# Substitutions in a minibinder against a cupin barrel protein

The surface covered by this binder was made mostly of loops, bordered by a few strand and helix residues. It offered prolines, aromatic rings and aliphatic side chains, with charged groups scattered among them. It belonged to a Cupin 2 conserved barrel domain-containing protein from Pseudomonadota.

Target sequence: MTNWKHIKTNDYDWDYFGDKHGRETSKVRTFYEGNQYIWEADLLPNYVAESHWHPYDIVQIFLEGEFIAEGEGSFYPGDIRWVKAGQSTKEGAGDKGSRFYLIALGGDIPLMWDDLYPLPDDLKESLAKRGNGVGNANINTVPFIPFEDEFGRPTQPVQVICDESPYIVRTKFDPDYEAKDHWHKYDTMYFIMDGEMSFSDEEPIYKKGDIRVVEGGHSYGPEKPGPDGVTFILISNGGPIELNWSDIKDPPKSIN

Starting minibinder, 84 residues: SKKMLDILETISYEITEFLFKNKKGSKVFNKIAKVYLKTKDKIENGETFDVDELLEELGEKAGMTEEQYEEFRKKAKERLKRFD

Modelled complex:
Amino acid sequence: MTNWKHIKTNDYDWDYFGDKHGRETSKVRTFYEGNQYIWEADLLPNYVAESHWHPYDIVQIFLEGEFIAEGEGSFYPGDIRWVKAGQSTKEGAGDKGSRFYLIALGGDIPLMWDDLYPLPDDLKESLAKRGNGVGNANINTVPFIPFEDEFGRPTQPVQVICDESPYIVRTKFDPDYEAKDHWHKYDTMYFIMDGEMSFSDEEPIYKKGDIRVVEGGHSYGPEKPGPDGVTFILISNGGPIELNWSDIKDPPKSIN
Amino acid sequence: SKKMLDILETISYEITEFLFKNKKGSKVFNKIAKVYLKTKDKIENGETFDVDELLEELGEKAGMTEEQYEEFRKKAKERLKRFD
Repeated sequence: MTNWKHIKTNDYDWDYFGDKHGRETSKVRTFYEGNQYIWEADLLPNYVAESHWHPYDIVQIFLEGEFIAEGEGSFYPGDIRWVKAGQSTKEGAGDKGSRFYLIALGGDIPLMWDDLYPLPDDLKESLAKRGNGVGNANINTVPFIPFEDEFGRPTQPVQVICDESPYIVRTKFDPDYEAKDHWHKYDTMYFIMDGEMSFSDEEPIYKKGDIRVVEGGHSYGPEKPGPDGVTFILISNGGPIELNWSDIKDPPKSIN
Repeated sequence: SKKMLDILETISYEITEFLFKNKKGSKVFNKIAKVYLKTKDKIENGETFDVDELLEELGEKAGMTEEQYEEFRKKAKERLKRFD
């Protein structure tokens, strides 16, 4: 049993993924299948998906091309989008396709075609209570603010992308930064977007294009960026991202 | 016919609720979608389908236990009484 997983995205093979009629509409590679699913999707140019929903909250981190969501507009690299479980969407790709990470919080990522899969009443009621079913943010417009530790003390600045389900931040560590041993209550996913990162003496060095999945309650450190720093997106599965110092408070067992 | 499409939609609600409650994954949903599209094609071509055979095929593709299938079948049949 391993408390962390290092995903080198270039080690994963692409497979074709079809629509409800079996037509090949995209390529997908699957990085993680557990309490969260993590894919990379590469939509063919001018693809249009029929209206569908998902059983779990999803997050998209856009890497290349143009993604077009009806009623929401276009999304490009630098955008992050989320869709709440049960929210119907209709989307597609521009002239050059669209490539993005796709994350589901709670399980697999089926496309529940609206015309084949009526929305269950329980999920419809749940979605209605959660308000707006879609959201997004852009890394060039979200301000950096101090991220507070468990005592309310500022640490490295973060961009708060979404502070309700889903819970998403973007962070940049300068080369001289170091975080001592710490843990998060929930499973977390690190998407290394630039630079390099060391999470402990036991884990490998994570590079741009790598993903780290770590079990909630697992203590790790010292956390150090590489010589040119690091930029990453952090997603928490099940609750807020909280910084707990290991030398002060023992981690609880995982709650995911 | 419109009646046959309405019957299919009623069955679709029950199987979708089962798939959601039991956290079934993409492979199962893809199998179910194929069954739906095949059945819908038959209806649109003026053919009919056997409700019991459809329920059995959906139960099998969804990986239901005998107990799950009997509950699923019971719920579906109850909702279908309005078409009698």

Every structure and every effect on binding described here was computed, and none was measured. Each variant was compared with the parent sequence, meaning the best design up to that point.

## F29D/L37D

Two aspartates went into the binder's second helix, and the predicted effect was negative. F29 had rested against target P110, M112 and Y117, and L37 against target K20 and L116. D29 kept the P110 contact and hydrogen-bonded to the backbone of target L111, but no longer packed against M112 or Y117, while D37 only grazed the old partners of L37. Exchanging nonpolar surface for charge was probably costly, though the cost could not be divided between the two positions.

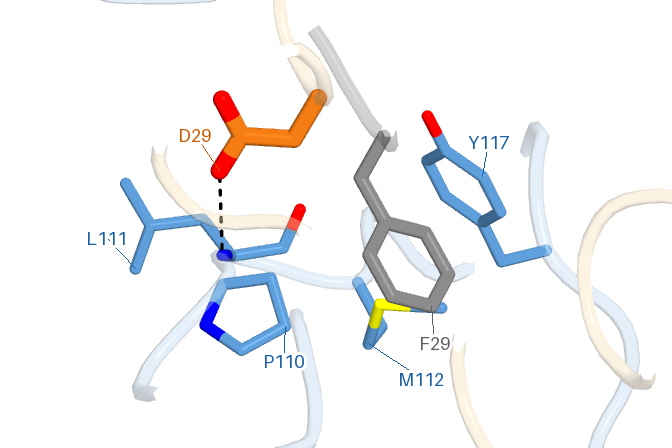
F29D beside target P110, L111, M112 and Y117, with the old side chain in gray, the new one in orange and the target's residues in blue. Here and below, any dashes link polar atoms that lie close in one sampled model; the text follows the consensus of the predictions, so the two can differ.

## G25K

With lysine replacing glycine in the loop before the second helix, the variant underperformed in silico. G25 had hardly reached target D108, whereas K25 made a hydrogen bond to target Y37. That added bond did not explain the decline, and the parent sequence stayed as it was.

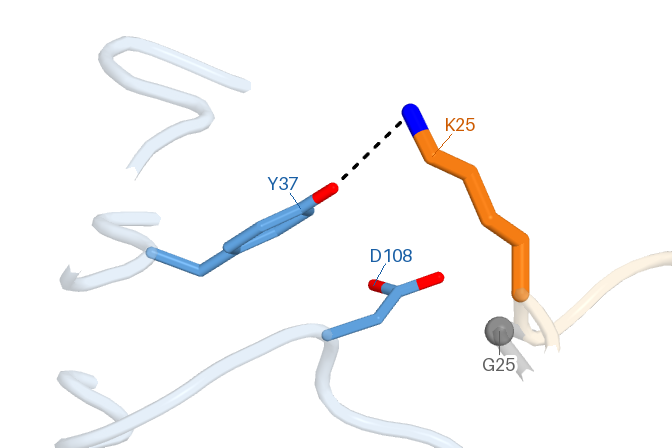
G25K with target Y37 and D108.

## S12D/F29L

Aspartate at position 12 and leucine at position 29 made the binder far less likely to bind, by the model. In the parent sequence, S12 of the first helix hydrogen-bonded to the backbone of target L116 and touched target P118, while F29 covered target P110, M112 and Y117. The variant could not be placed reliably on the target, so its contacts were unknown. A carboxylate near the target backbone, the loss of the aromatic ring, or both could have been responsible.

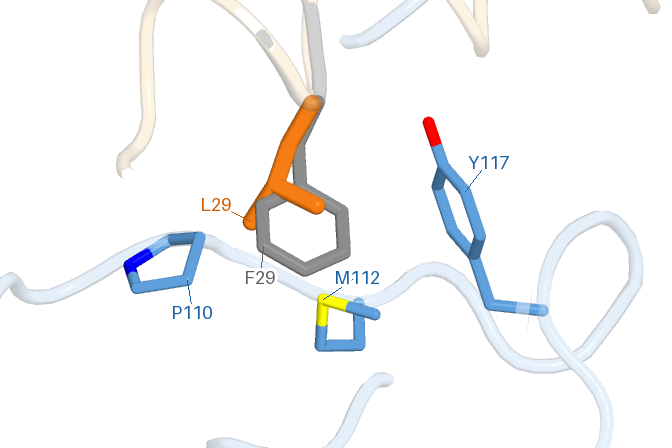
F29L, with the variant overlaid on the earlier design's pose, near target P110, M112 and Y117.

## Y13R/K40F

Arginine at position 13 in the first helix, paired with phenylalanine at position 40 in the second, had an essentially neutral predicted effect. R13 still lay against target P118 but lacked the tyrosine's hydrogen bond to target D121. K40 had only brushed target D115, and F40 found no lasting partner. The hydrogen bond therefore seemed dispensable in this setting. Neither substitution was kept.

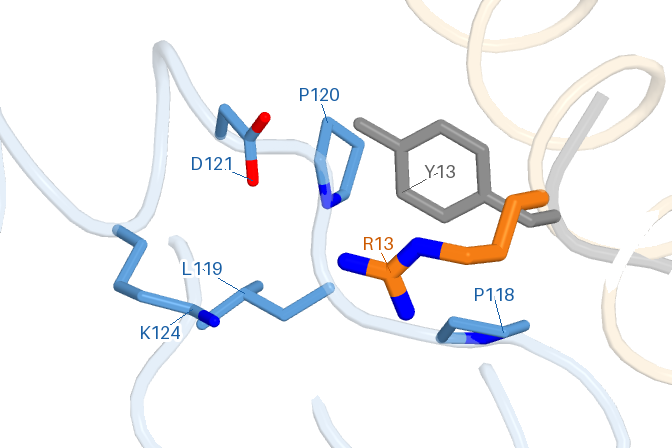
Y13R among target P118, L119, P120, D121 and K124.

## S26T

Serine became threonine at the start of the second helix, and this variant outperformed the parent sequence in silico. S26 had hydrogen-bonded to target D108 through its backbone and side chain, bonded to the backbone of target I109, and touched target P110. T26 lacked the I109 bond here, but retained the rest and also reached target F17. Threonine carries a methyl group beside its hydroxyl, which plausibly suited a spot where an aspartate lay near nonpolar rings. S26T was carried forward.

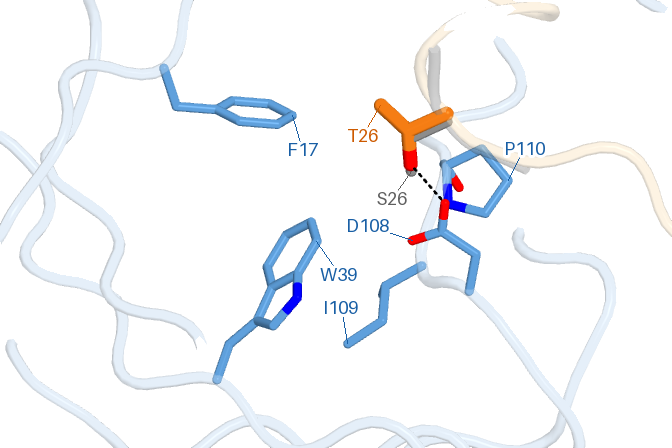
S26T with target F17, W39, D108, I109 and P110.

## T16N

For asparagine in place of threonine 16, in the first helix, the predicted effect was strongly negative. T16 had nestled among target W53, Y117, P118 and P120. No trustworthy arrangement of the complex emerged after the substitution, so only the old contacts offered a clue. A compact, branched side chain probably fitted among those rings much better than a polar amide in need of hydrogen-bond partners. T16 stayed.

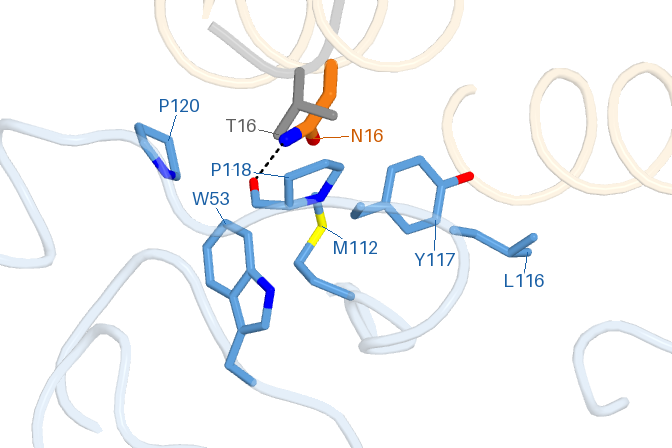
T16N amid target W53, M112, L116, Y117, P118 and P120.

## F20I/G25K

This variant combined isoleucine at position 20 in the first helix with lysine at loop position 25, and by the model it was far more likely to bind. F20 had contacted target P55, P120 and L123. I20 kept the prolines, exchanged L123 for target W53, and made a backbone hydrogen bond to target Y56. K25 formed a salt bridge with target E33.

The surroundings shifted too. Binder Y13 and E17 settled against target P120, and binder T26 bonded to the backbone of target I109, while the losses included a salt bridge from binder K21 to target D122.

G25K alone had underperformed, but in a design that still carried S26 and in which the lysine met target Y37. Isoleucine may have fitted better, or the new context may have helped the lysine find an acidic partner; this variant did not separate those possibilities. Both substitutions entered the parent sequence.

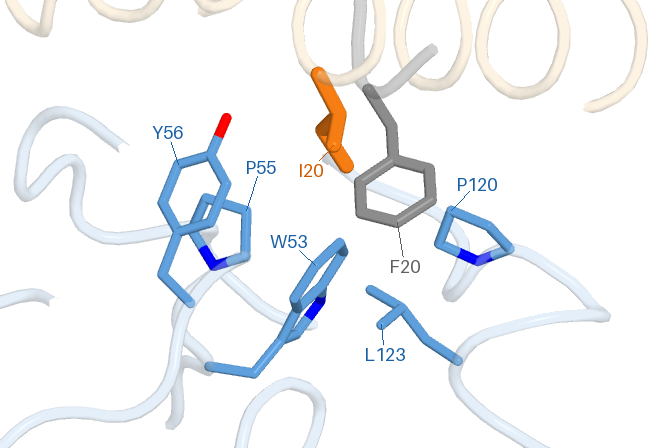
F20I beside target W53, P55, Y56, P120 and L123.

## K23D

Reversing the charge at binder loop position 23 had a negative predicted effect. K23 had hydrogen-bonded to the backbone of target G106, and D23 bonded to target Y56 instead. Nearby, binder K25 gained a bond to target Y37, while binder T26 lost its bond to the backbone of target I109. A carboxylate cannot donate a hydrogen bond as lysine does, and the altered network apparently served the loop less well. K23 was retained.

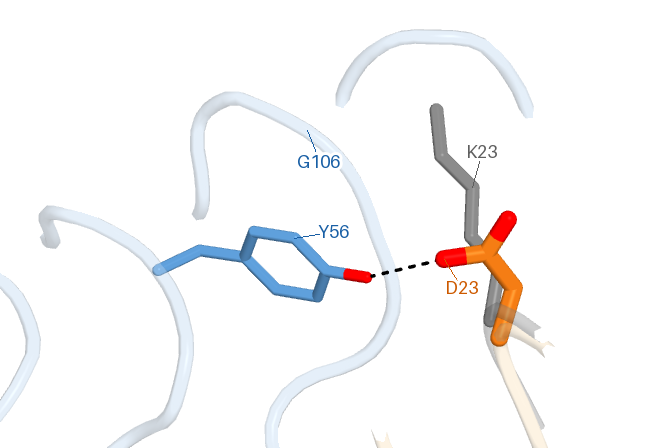
K23D with target Y56 and G106.

## Y36L

Leucine replaced tyrosine 36 in the second helix, giving a variant that outperformed in silico. Both side chains lay against target L116 and Y117, so the contacts alone did not account for the gain. A smaller, wholly nonpolar side chain may simply have sat more comfortably there. Y36L joined the parent sequence.

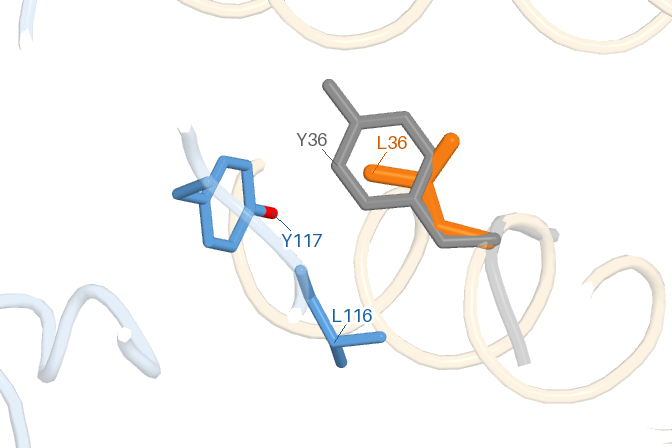
Y36L next to target L116 and Y117.

## K40N

With asparagine at position 40, the binder was about as likely to bind as before, by the model. In this parent sequence K40 formed a salt bridge with target D115, and the shorter, uncharged N40 made no persistent contact. The bridge seemed to contribute little, as is common for ion pairs that compete with water. The lysine remained.

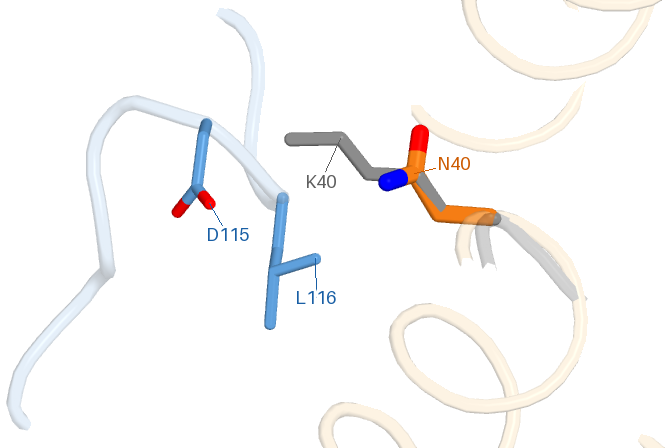
K40N near target D115 and L116.

## T26K/F29I

Lysine at position 26 and isoleucine at position 29 performed on a par with the parent sequence in silico. K26 formed a salt bridge with target D108, kept the backbone bond to it, and still lay against target W39 and P110. It gave up threonine's contacts with target F17 and I109, and binder K25 lost its bridge to target E33. I29 reached target P110, M112 and Y117 just as phenylalanine had, suggesting that an aromatic ring was not essential. Gains and losses may have cancelled, and the pair was not adopted.

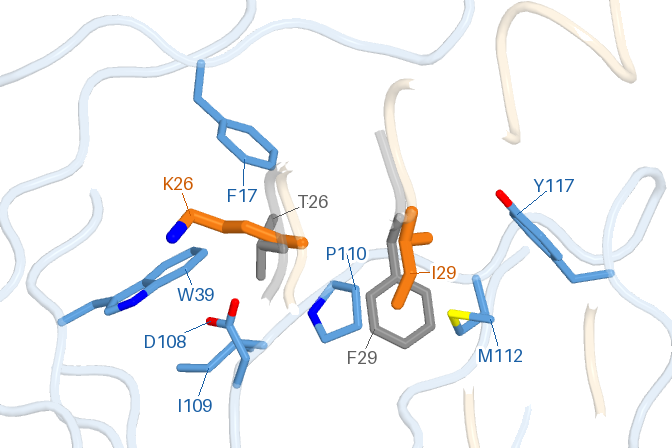
T26K/F29I with target F17, W39, D108, I109, P110, M112 and Y117.

## T26H/A33W

The predicted effect of histidine at position 26 with tryptophan at position 33, both in the second helix, was about neutral. H26 preserved most of threonine's contacts, including hydrogen bonding to target D108, but not the bond to target I109. Where A33 had touched target Y117, W33 also spread over target D19, K20, L111 and W113. That wider footprint brought no net benefit in this pairing, so T26 and A33 stayed.

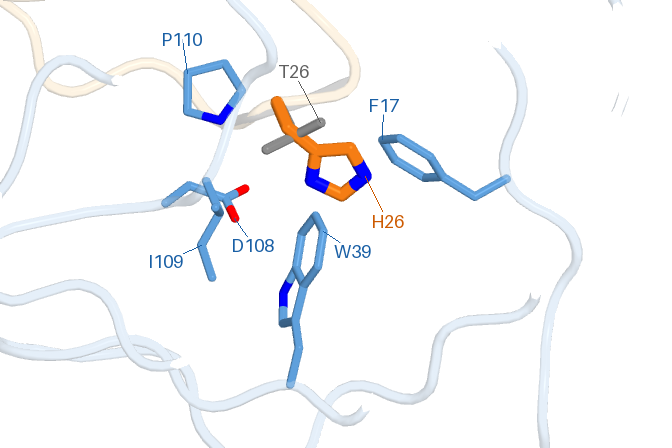
T26H among target F17, W39, D108, I109 and P110.

## F29Y

Adding a hydroxyl to the ring at binder position 29 left predicted binding essentially unchanged. Y29 covered target P110, M112 and Y117 and kept the backbone hydrogen bond to Y117, while binder K25 picked up a contact with target Y37. The hydroxyl found no bonding partner on the target and appeared merely tolerated. The parent sequence kept F29.

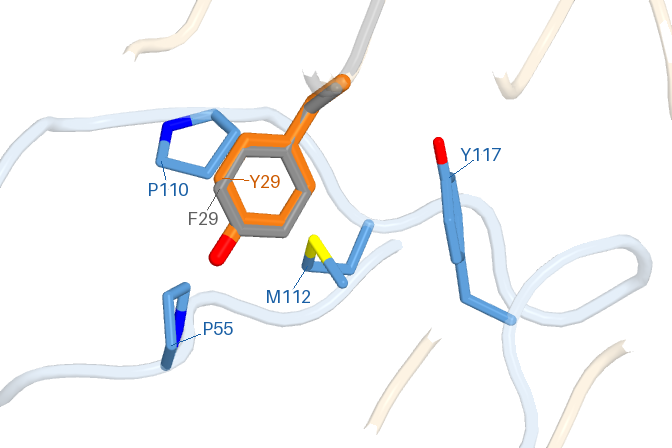
F29Y beside target P55, P110, M112 and Y117.

## L36I

When leucine 36 became its isomer isoleucine, the variant neither outperformed nor underperformed in silico. I36 held on to target L116 but no longer packed against target Y117. Nonpolar contact with L116 seemed to be enough at this position, and L36 remained in place.

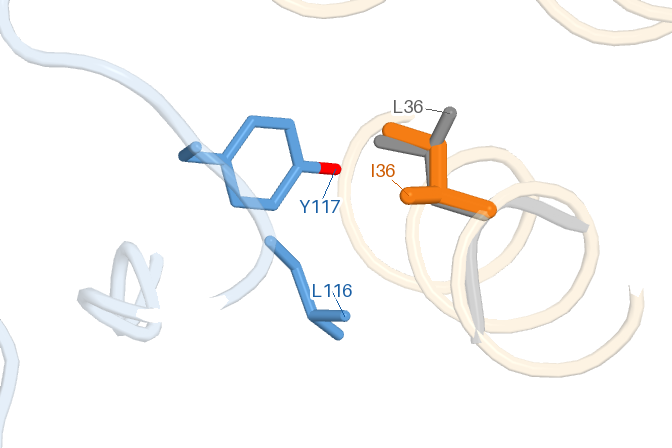
L36I with target L116 and Y117.

## I20F/I32Y

Phenylalanine returned to position 20 and tyrosine replaced isoleucine 32 in the second helix; the variant underperformed by a wide margin in silico. F20 still touched target W53 and P55 but traded target P120 for M112. Y32 leaned on target Y117, as I32 had, and binder L37 gained a contact with target H21. The bulkier rings may have disturbed how the helices sat on the target. The result was consistent with a preference for isoleucine at position 20, although I32Y could have caused some or all of the loss.

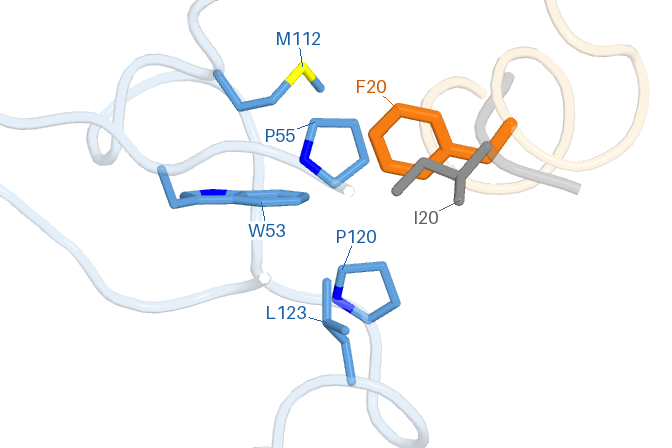
I20F near target W53, P55, M112, P120 and L123.

## L36K

Lysine at position 36 made the binder less likely to bind, by the model. K36 lay along target L116 and Y117, as leucine had, and even added a hydrogen bond to the L116 backbone. The cost of drawing a charged group partly out of water probably outweighed that bond. This reading also fitted the aliphatic residues faring better here than the more polar tyrosine. The substitution was dropped.

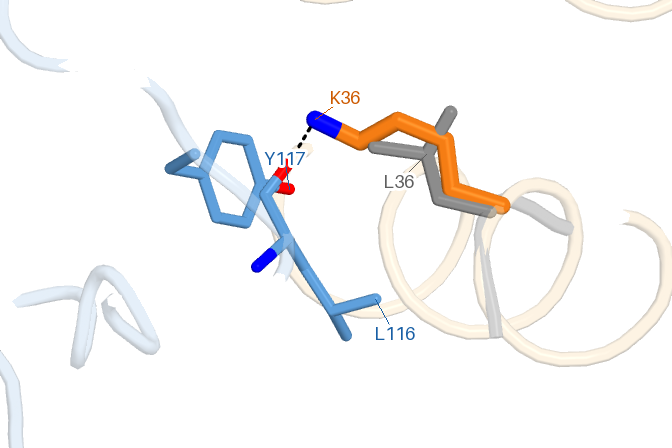
L36K next to target L116 and Y117.

## F20I/G25K/S26T/Y36L

The best design overall carried F20I/G25K/S26T/Y36L. By the model it was far more likely to bind than the starting minibinder, and its interface was predicted with confidence.

Final sequence: SKKMLDILETISYEITEFLIKNKKKTKVFNKIAKVLLKTKDKIENGETFDVDELLEELGEKAGMTEEQYEEFRKKAKERLKRFD

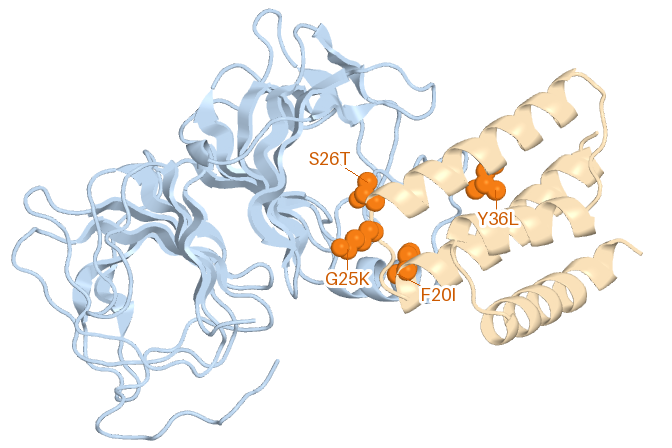
The whole final complex, with the target in pale blue, the binder in pale orange and the side chains of F20I/G25K/S26T/Y36L as orange spheres.

On the binder's first helix, the predictions favored compact, branched side chains against the target's rings: T16 against target W53, Y117 and P120, and I20 against target W53, P55 and P120. The evidence for T16 came from a single substitution, whereas that for I20 came only from paired ones.

In the binder's loop and at the start of its second helix, they favored lysine over aspartate at position 23 and threonine over serine at position 26, where it combined hydrogen bonding to target D108 with packing against target F17, W39 and P110. Lysine and histidine were tolerated at position 26 in paired variants. Binder K25 reached target E33 in the best design, but was never shown to help on its own.

Farther along the second helix, the preference was for nonpolar coverage. Position 29 faced target P110, M112 and Y117 and accepted phenylalanine, tyrosine or, alongside T26K, isoleucine. Position 36 did best with leucine or isoleucine beside target L116. Binder I32, A33 and L37 completed that face, while the salt bridge from binder K40 appeared optional.

The predictions argued against asparagine at position 16, lysine at position 36, and the combinations F29D/L37D, S12D/F29L and I20F/I32Y. Extra hydrogen bonds or a wider footprint did not reliably improve predicted binding. What the predictions favored was close nonpolar packing on the target's prolines and aromatic rings, with a polar partner for target D108.